Researcher: The surface this nanobody covers, on a ribonuclease A-domain protein from Percomorphaceae fish, spans two helical stretches with nearby strands and loops.

The target is: MRIKQSPIKFLKRHLPSGTPDSVDYNEWEKFIKSLGGCDRPTQSFLHPKDLDRVRAVCSDEGGKVFKDNLCISQQPFTFVTVRSTPGTCGIRKVEQERKHLILACEVLENQCVPVHFEGNPTDQRPSNNHDVSTPCFIVDKLFL

The starting binder is: EVQLVESGGGLVQAGGSLRLSCVASGITVEKLLIAWYRQPPGNERDWVATIYGDDITYADSVKGRFTVSRDNAKNTLYLQMNSLEPEDTATYYCWDFLRGIWGQGTLVTVSS

Structure prediction before any mutation:
């Protein structure tokens, strides 16, 4: 049984305001602490300016079905991944990445929207084998 | 069907103020996850501000000058723009996160 995730939680976790404009470890340590801690040793942050593009990953306009409820973005995103030491929040690494996003998508109010950042450690790319349809199943559309 | 209609654009001199409206139909504005974007002439669309329920965030370039507010009785979101600069000249759009819907846009021209 899966607990449905709110897209608001996904947005606050991965598209918060106030991310540093640099890779300065002191700025990032302060920022990570301001978000309520560093229990997760790896955190990835997208810029709020990309909100519309992030949403589109769960649709055929910006993504392709990767597998199950995961979609991979058709275009790459630039984002920052921060690795920190749990407990102390000491910054181990700040890395600007440019990769295709892999996001989990779920239905909310009959819309397919992102709810989870899956990560793309192997730098997967979209391909012709990936389905361009929505990953979310909407039964009412099948009757039409 | 959700529709968003922007209005309130026009010509204003630098230093002036303008209030844009985004009227929603087909869903209540109280439940919208919405962003304001703008597209300067001949340029790509820029993010301006986002309202997530009660949370509001602003782009650095407009923070302190622009304010987003909501009027649930009129099902309308507002963008109050103060201390306008020529760089604020753009077509302004509201955008609904849940349905991925854009309004038609309203043009703001700031003259020096």
């Amino acid at each position: 049984m899966r607990i449905k995730q709110s897209p608001i939680k996904f947005l606050k976790r991965h598209l918060p305001s106030g991310t540093p404009d640099s890779v300065d470890y002191n700025e990032w340590e302060k920022f990570i602490k301001s978000l309520g801690g560093c229990d997760r040793p790896t955190q990835s942050f997208l810029h709020p300016k990309d909100l519309d593009r992030v949403r589109a990953v769960c649709s055929d306009e910006g993504g392709k079905v990767f597998k199950d409820n995961l979609c991979i973005s058709q275009q790459p995103f630039t984002f920052v991944t921060v690795r920190s030491t749990p407990g102390t929040c000491g910054i181990r690494k700040v890395e600007q990445e440019r990769k295709h996003l892999i996001l989990a998508c779920e239905v909310l109010e009959n819309q397919c929207v992102p709810v989870h950042f899956e990560g793309n450690p192997t730098d997967q790319r979209p391909s012709n084998n990936h389905d361009v349809s929505t990953p979310c199943f909407i039964v009412d559309k099948l009757f039409l | 069907e959700v529709q968003l209609v922007e209005s309130g654009g026009g010509l204003v001199q630098a230093g002036g103020s303008l209030r844009l409206s985004c009227v929603a139909s087909g869903i209540t504005v109280e439940k919208l996850l919405i962003a304001w974007y703008r597209q300067p002439p001949g340029n790509e669309r820029d993010w301006v501000a986002t309202i997530y329920g009660d949370d509001i965030t602003y782009a650095d370039s407009v923070k302190g000058r622009f304010t987003v507010s909501r009027d649930n009785a009129k099902n309308t979101l507002y963008l109050q723009m103060n201390s306008l600069e020529p760089e604020d000249t753009a077509t302004y759009y509201c955008w609904d996160f849940l349905r991925g819907i854009w309004g038609q846009g309203t043009l703001v021209t700031v003259s020096s």

How do they meet?

Modeller: Every structure here is computed, and each verdict on binding is a prediction from scoring a modelled interface, not a measurement. Numbering is sequential along each chain, not by an antibody scheme.

In the binder's CDR3, Trp95 lies against target Leu51, Asp52 and Arg55, while Phe97 contacts a patch including target Leu11, Leu51 and Pro114. From the framework, Tyr37 and Trp102 meet target Asp52, and Trp47 covers target His47, Pro48 and Lys49. This design is the template until a variant improves on it.

Researcher: What comes of phenylalanine in place of Arg99, in CDR3?

Modeller: It gives a better predicted binder, which becomes the template. Both side chains rest against target Gln111, and binder Phe97 loses its contact with target Val113, so the contacts do not explain the gain.

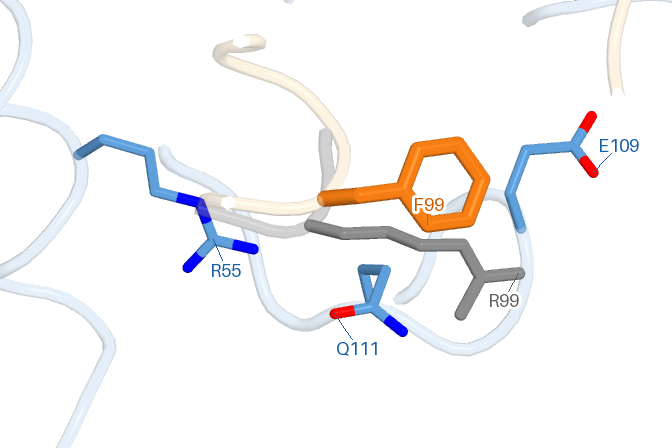
Phenylalanine (orange) in place of Arg99 (gray), with target Arg55, Glu109 and Gln111 in blue. These views use one predicted model apiece and draw its polar contacts as dashes; only those that persist from model to model count as bonds in the text.

Researcher: And glutamate in place of Trp95, also in CDR3?

Modeller: That variant is far inferior by the score. The tryptophan spans target Leu51, Asp52 and Arg55, whereas with glutamate no reliable binding arrangement emerges. Losing a broad ring and bringing negative charge toward that aspartate probably both hurt.

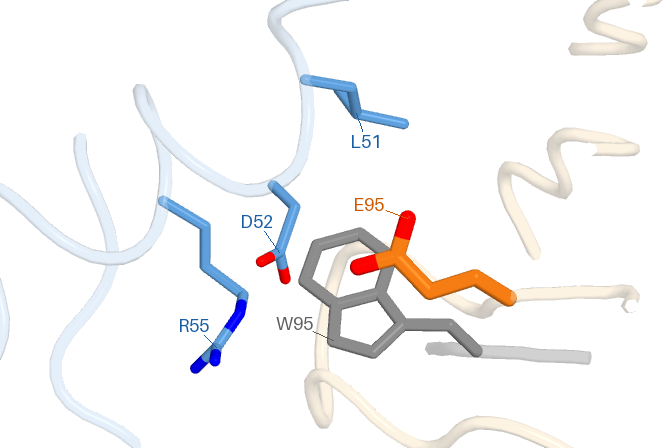
Glutamate in place of Trp95, with target Leu51, Asp52 and Arg55.

Researcher: How does glutamine in place of Leu98 fare in the same loop?

Modeller: It is a poorer predicted binder. The backbone hydrogen bond to target Arg55 remains, glutamine adds one to target Glu109, and binder Leu33 gains contact with target Leu51. The new bond may not repay the cost of taking a polar amide out of water.

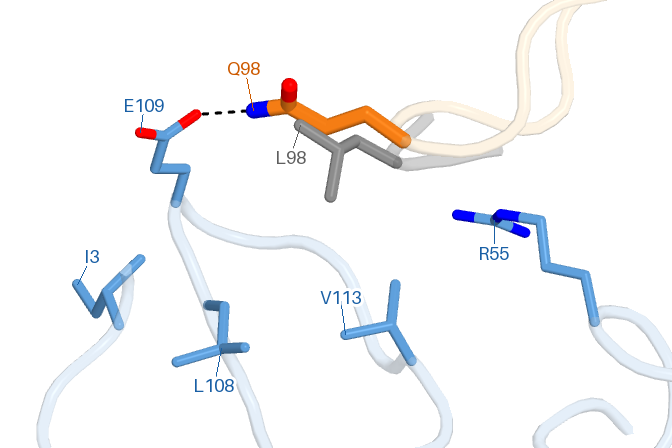
Glutamine in place of Leu98, with target Arg55, Leu108, Glu109 and Val113.

Researcher: What about aspartate in place of Leu98?

Modeller: By the score, it is far inferior. The binder docks differently, and the backbone bond to target Arg55 gives way to a faint touch on target Arg92. A carboxylate plausibly suits neither the target's nonpolar Leu108 nor its acidic Glu109 at the original site.

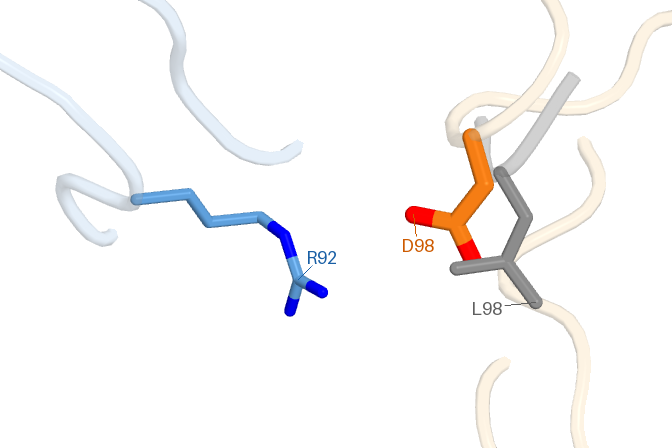
Aspartate in place of Leu98, with target Arg92 and the old binder laid onto the new pose.

Researcher: In CDR1, what does proline in place of Ala35 do?

Modeller: The swap makes a poorer predicted binder. Proline presses against target Leu51, which alanine only grazes. However, binder Tyr37 loses its hydrogen bonds and packing with target Asp52, bonding instead to the backbone of target Pro48. That loss seems to outweigh the local gain.

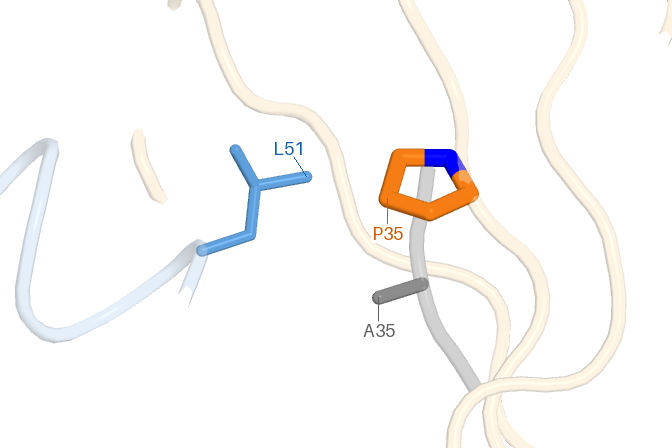
Proline in place of Ala35, with target Leu51.

Researcher: Suppose each CDR changes: tyrosine in place of Leu32, phenylalanine in place of Tyr52, and phenylalanine in place of Leu98.

Modeller: This variant is superior by the score, and all three swaps enter the template. Phe98 keeps the backbone bond to target Arg55 and spreads over target Leu108, Glu109, Gln111 and Val113. Phe52 stays on target Leu11, trading a hydrogen bond to the backbone of target Leu15 for packing against target Ile8. Tyr32 brushes target Lys4 and Glu109, where leucine had no stable contact, and binder Thr57 loses its packing on target Ser17. Broader nonpolar coverage may explain the gain, but this variant cannot apportion credit.

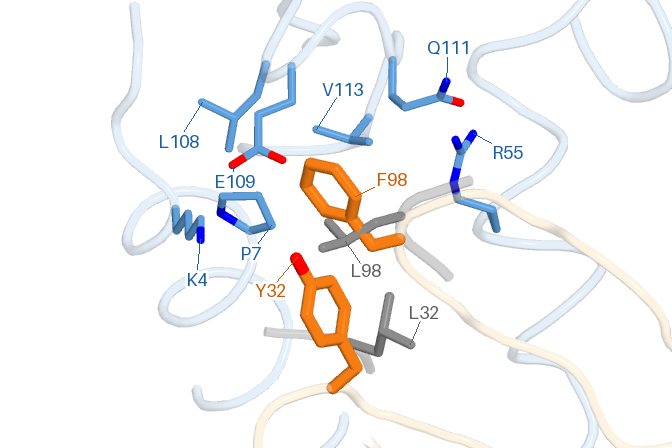
Phenylalanine in place of Leu98 and tyrosine in place of Leu32, with target Lys4, Arg55, Leu108 and Glu109.

Researcher: What of isoleucine in place of Thr28, aspartate in place of Lys31, and arginine in place of Phe99?

Modeller: The score is about level, so the template stays. Neither CDR1 position, 28 or 31, steadily touches the target before or after, and arginine keeps the contact with target Gln111. Phenylalanine at 99 is apparently not essential in this setting.

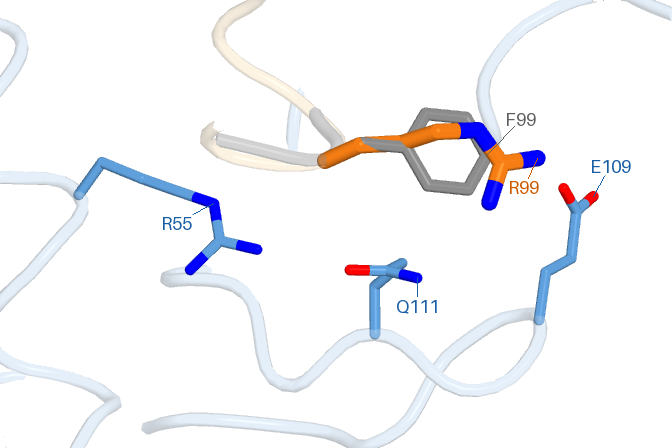
Arginine in place of Phe99, with target Arg55, Glu109 and Gln111.

Researcher: And serine in place of Asp55, histidine in place of Phe97, and tyrosine in place of Phe98?

Modeller: Together they make a far poorer predicted binder, with no dependable placement on the target. Binder Asp55, in CDR2, only skims target Ser17, whereas the phenylalanines cover target Leu11, Leu51, Leu108 and their neighbours. Making those rings more polar is the likelier cause, though no swap is isolated.

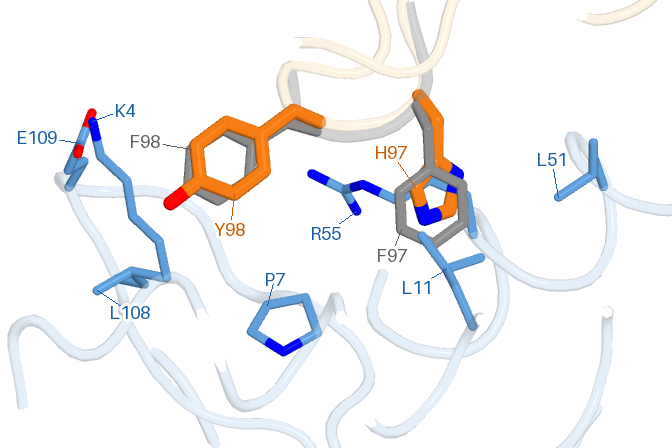
Tyrosine in place of Phe98 and histidine in place of Phe97, laid onto the earlier design's pose, with target Leu11, Leu51, Arg55 and Leu108.

Researcher: How about aspartate in place of Phe99?

Modeller: It is far inferior by the score. Packing against target Gln111 disappears, although a backbone hydrogen bond to target Arg55 forms. Aspartate may be too short to cover the glutamine as phenylalanine and arginine do, and target Glu109 may repel it.

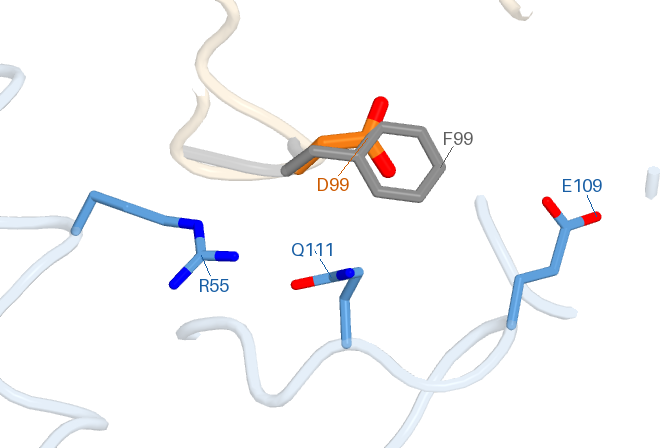
Aspartate in place of Phe99, with target Arg55, Glu109 and Gln111.

Researcher: Take threonine in place of Ile56, leucine in place of Phe98, and lysine in place of Phe99.

Modeller: The result is a poorer predicted binder. Leucine keeps target Arg55, Leu108 and Glu109 but gives up target Gln111 and Val113, and binder Phe97 comes off target Leu51. Lysine retains target Gln111 and bonds to the backbone of target Glu109, Thr56 in CDR2 newly grazes target Ser17, and binder Tyr32 gains target Ile8 and Leu108. These additions seemingly cannot offset thinner CDR3 packing.

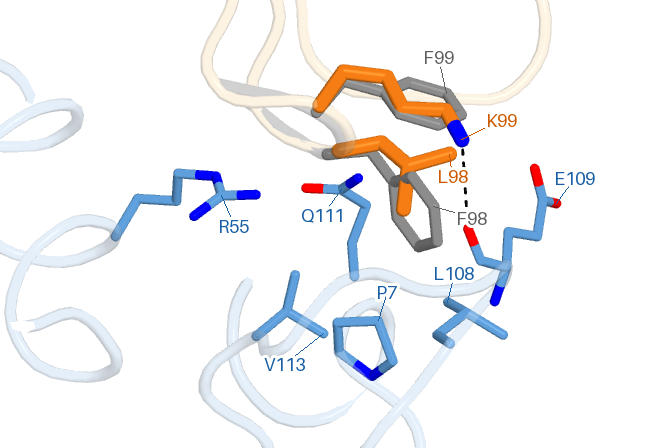
Leucine in place of Phe98 and lysine in place of Phe99, with target Leu108, Glu109, Gln111 and Val113.

Researcher: What does tyrosine in place of Phe52 do alone?

Modeller: That reversal in CDR2 is inferior by the score. Phenylalanine sits against target Ile8 and Leu11, while tyrosine scarcely reaches the isoleucine. The only chemical difference is a hydroxyl, which probably fits badly on this nonpolar helix face.

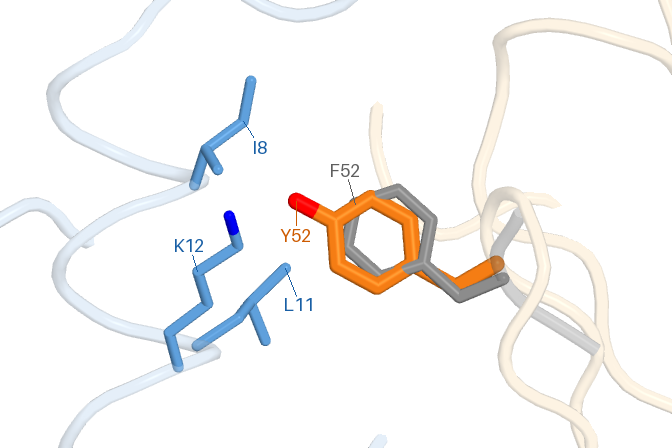
Tyrosine in place of Phe52, with target Ile8, Leu11 and Lys12.

Researcher: And proline in place of Leu33, in CDR1?

Modeller: This is a better predicted binder and the new template. Proline touches target Leu11 and Leu51 just as leucine does. Next door, binder Tyr32 settles onto target Pro7 and Ile8, while binder Thr50 loses its packing on target Leu51. Proline restricts the backbone, so it may help by positioning its neighbour.

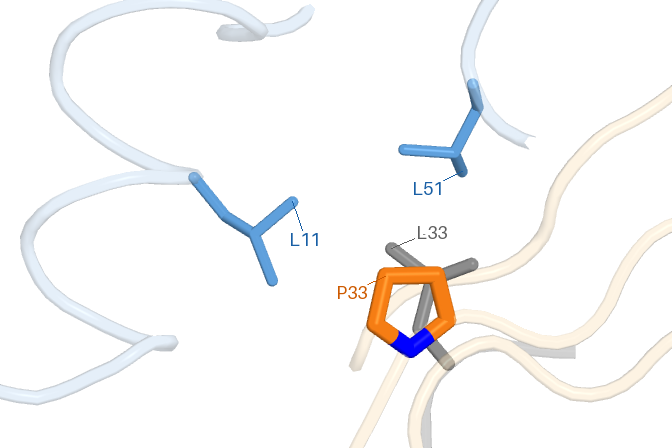
Proline in place of Leu33, with target Leu11 and Leu51.

Researcher: What follows from methionine in place of Phe52, asparagine in place of Phe98, and histidine in place of Phe99?

Modeller: By the score, the variant is inferior. Methionine holds target Leu11 but drops target Ile8 and Lys12, asparagine retains only the backbone bond to target Arg55, and histidine still meets target Gln111. Binder Tyr32 exchanges target Pro7 for packing and a hydrogen bond with target Glu109, and binder Pro33 leaves target Leu51. Reduced nonpolar contact is a likely cause, with no single swap to blame for certain.

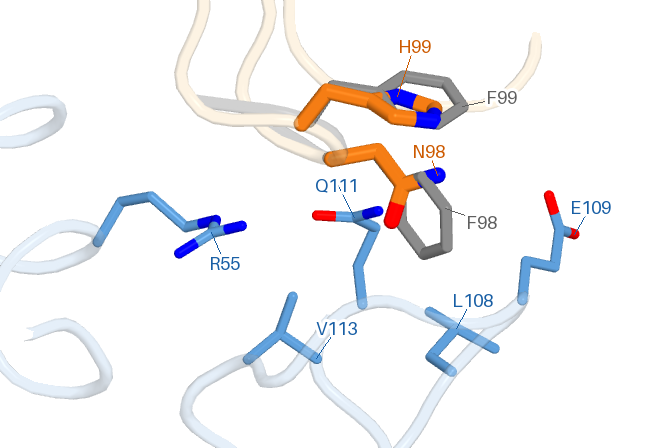
Asparagine in place of Phe98 and histidine in place of Phe99, with target Arg55, Leu108, Gln111 and Val113.

Researcher: Consider leucine in place of Pro33, tyrosine in place of Phe52, and serine in place of Thr57.

Modeller: That combination is a far poorer predicted binder. Leucine keeps proline's contacts, but binder Tyr32 lifts off target Pro7 and Ile8. Tyr52 holds target Ile8 while losing target Leu11 and Lys12. In CDR2, serine grazes target Ser17, where threonine also brushes target Pro48. The result agrees with the separate comparisons at binder positions 33 and 52, whose penalties may add up.

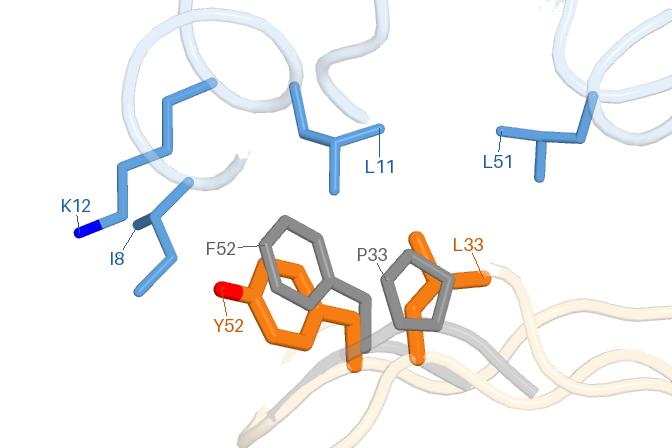
Tyrosine in place of Phe52 and leucine in place of Pro33, with target Ile8, Leu11, Lys12 and Leu51.

Researcher: How does glutamate in place of Tyr32 compare?

Modeller: It is inferior by the score. Glutamate forms a salt bridge with target Lys4 but abandons the ring's packing on target Pro7 and Ile8. Binder Pro33 loses target Leu51, while binder Thr57 gains target Pro48. A charge pair competing with water may be worth less than that nonpolar cover.

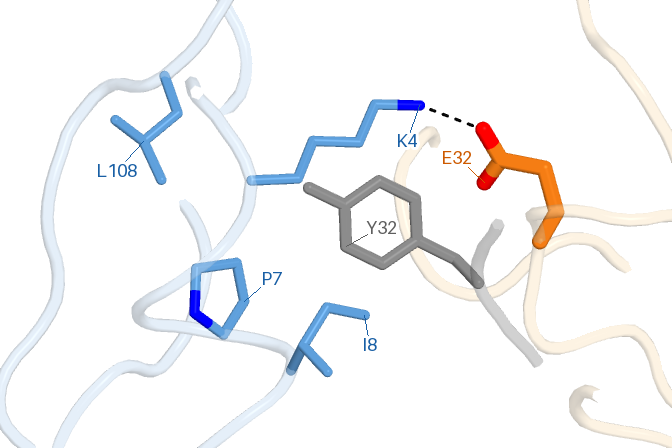
Glutamate in place of Tyr32, with target Lys4, Pro7, Ile8 and Leu108.

Researcher: What about tryptophan in place of Thr50, valine in place of Thr57, and histidine in place of Phe98?

Modeller: They yield a poorer predicted binder. Light CDR2 contacts become firmer: tryptophan lies on target Pro48 and Leu51 and bonds to that proline's backbone, while valine meets target Ser17 and Pro48. Histidine adds hydrogen bonds to the backbone of target Leu108 and Glu109 but stops packing against target Leu108 and Val113. Binder Tyr32 bonds to target Glu109, and binder Trp47 loses target His47. The lost packing may outweigh the additions, though the swaps cannot be separated.

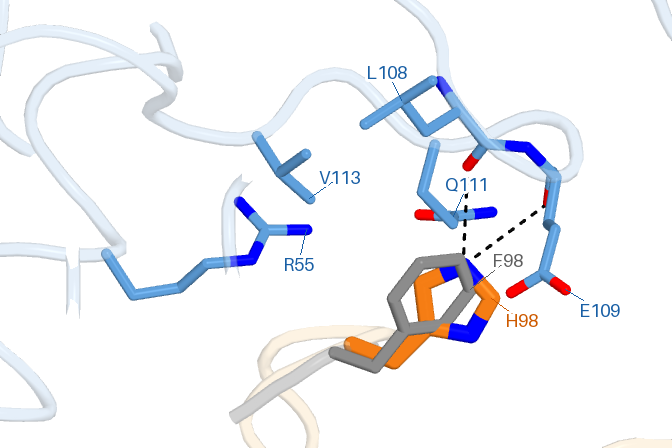
Histidine in place of Phe98, with target Arg55, Leu108, Glu109, Gln111 and Val113.

Researcher: And aspartate in place of Phe98?

Modeller: The variant is far inferior by the score and has no trustworthy docking. It removes the ring covering target Leu108, Glu109, Gln111 and Val113. As when it replaces leucine, aspartate seems too short and too charged for this patch.

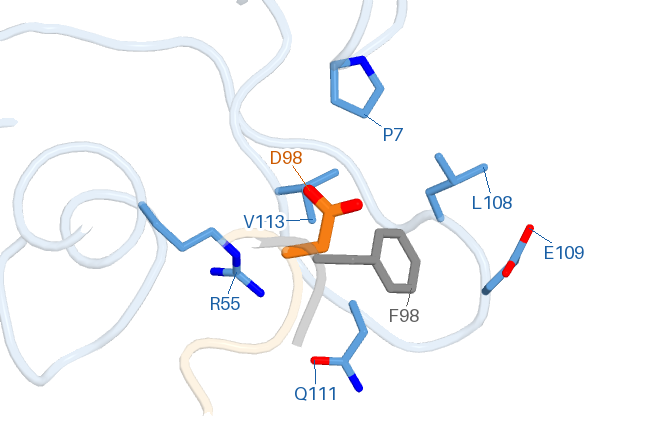
Aspartate in place of Phe98, laid onto the earlier design's pose, with target Arg55, Leu108, Glu109 and Val113.

Researcher: Which design is best overall?

Modeller: The template carrying Tyr32, Pro33, Phe52, Phe98 and Phe99 is a far better predicted binder than the start, and its interface is modelled with confidence.

Its sequence is: EVQLVESGGGLVQAGGSLRLSCVASGITVEKYPIAWYRQPPGNERDWVATIFGDDITYADSVKGRFTVSRDNAKNTLYLQMNSLEPEDTATYYCWDFFFGIWGQGTLVTVSS

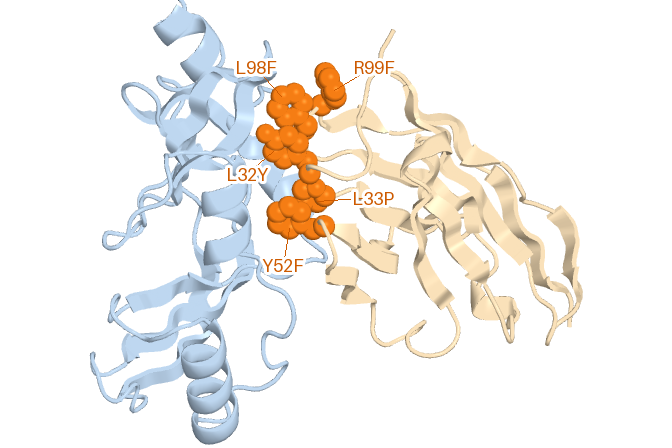
The final complex, with the target pale blue, the binder pale orange and side chains that differ from the start as orange spheres.

Researcher: What does this target want from a binder?

Modeller: The predictions favor an aromatic CDR3: Trp95 over target Leu51, Asp52 and Arg55, Phe97 against target Leu11 and Leu51, and Phe98 across target Leu108 and Val113, with both phenylalanine backbones bonded to target Arg55. Binder position 99 appears to need enough reach for target Gln111, with phenylalanine favored and arginine tolerated.

On the target helix from Pro7 to Lys12, they favor binder Tyr32, Pro33 beside it, and Phe52 without a hydroxyl. Framework Tyr37 and Trp102 on target Asp52, and Trp47 around target Pro48, complete the interface, though none is varied directly.

The predictions disfavor acidic side chains at binder positions 32, 95, 98 and 99, proline at 35, and trading nonpolar packing for extra hydrogen bonds or a salt bridge.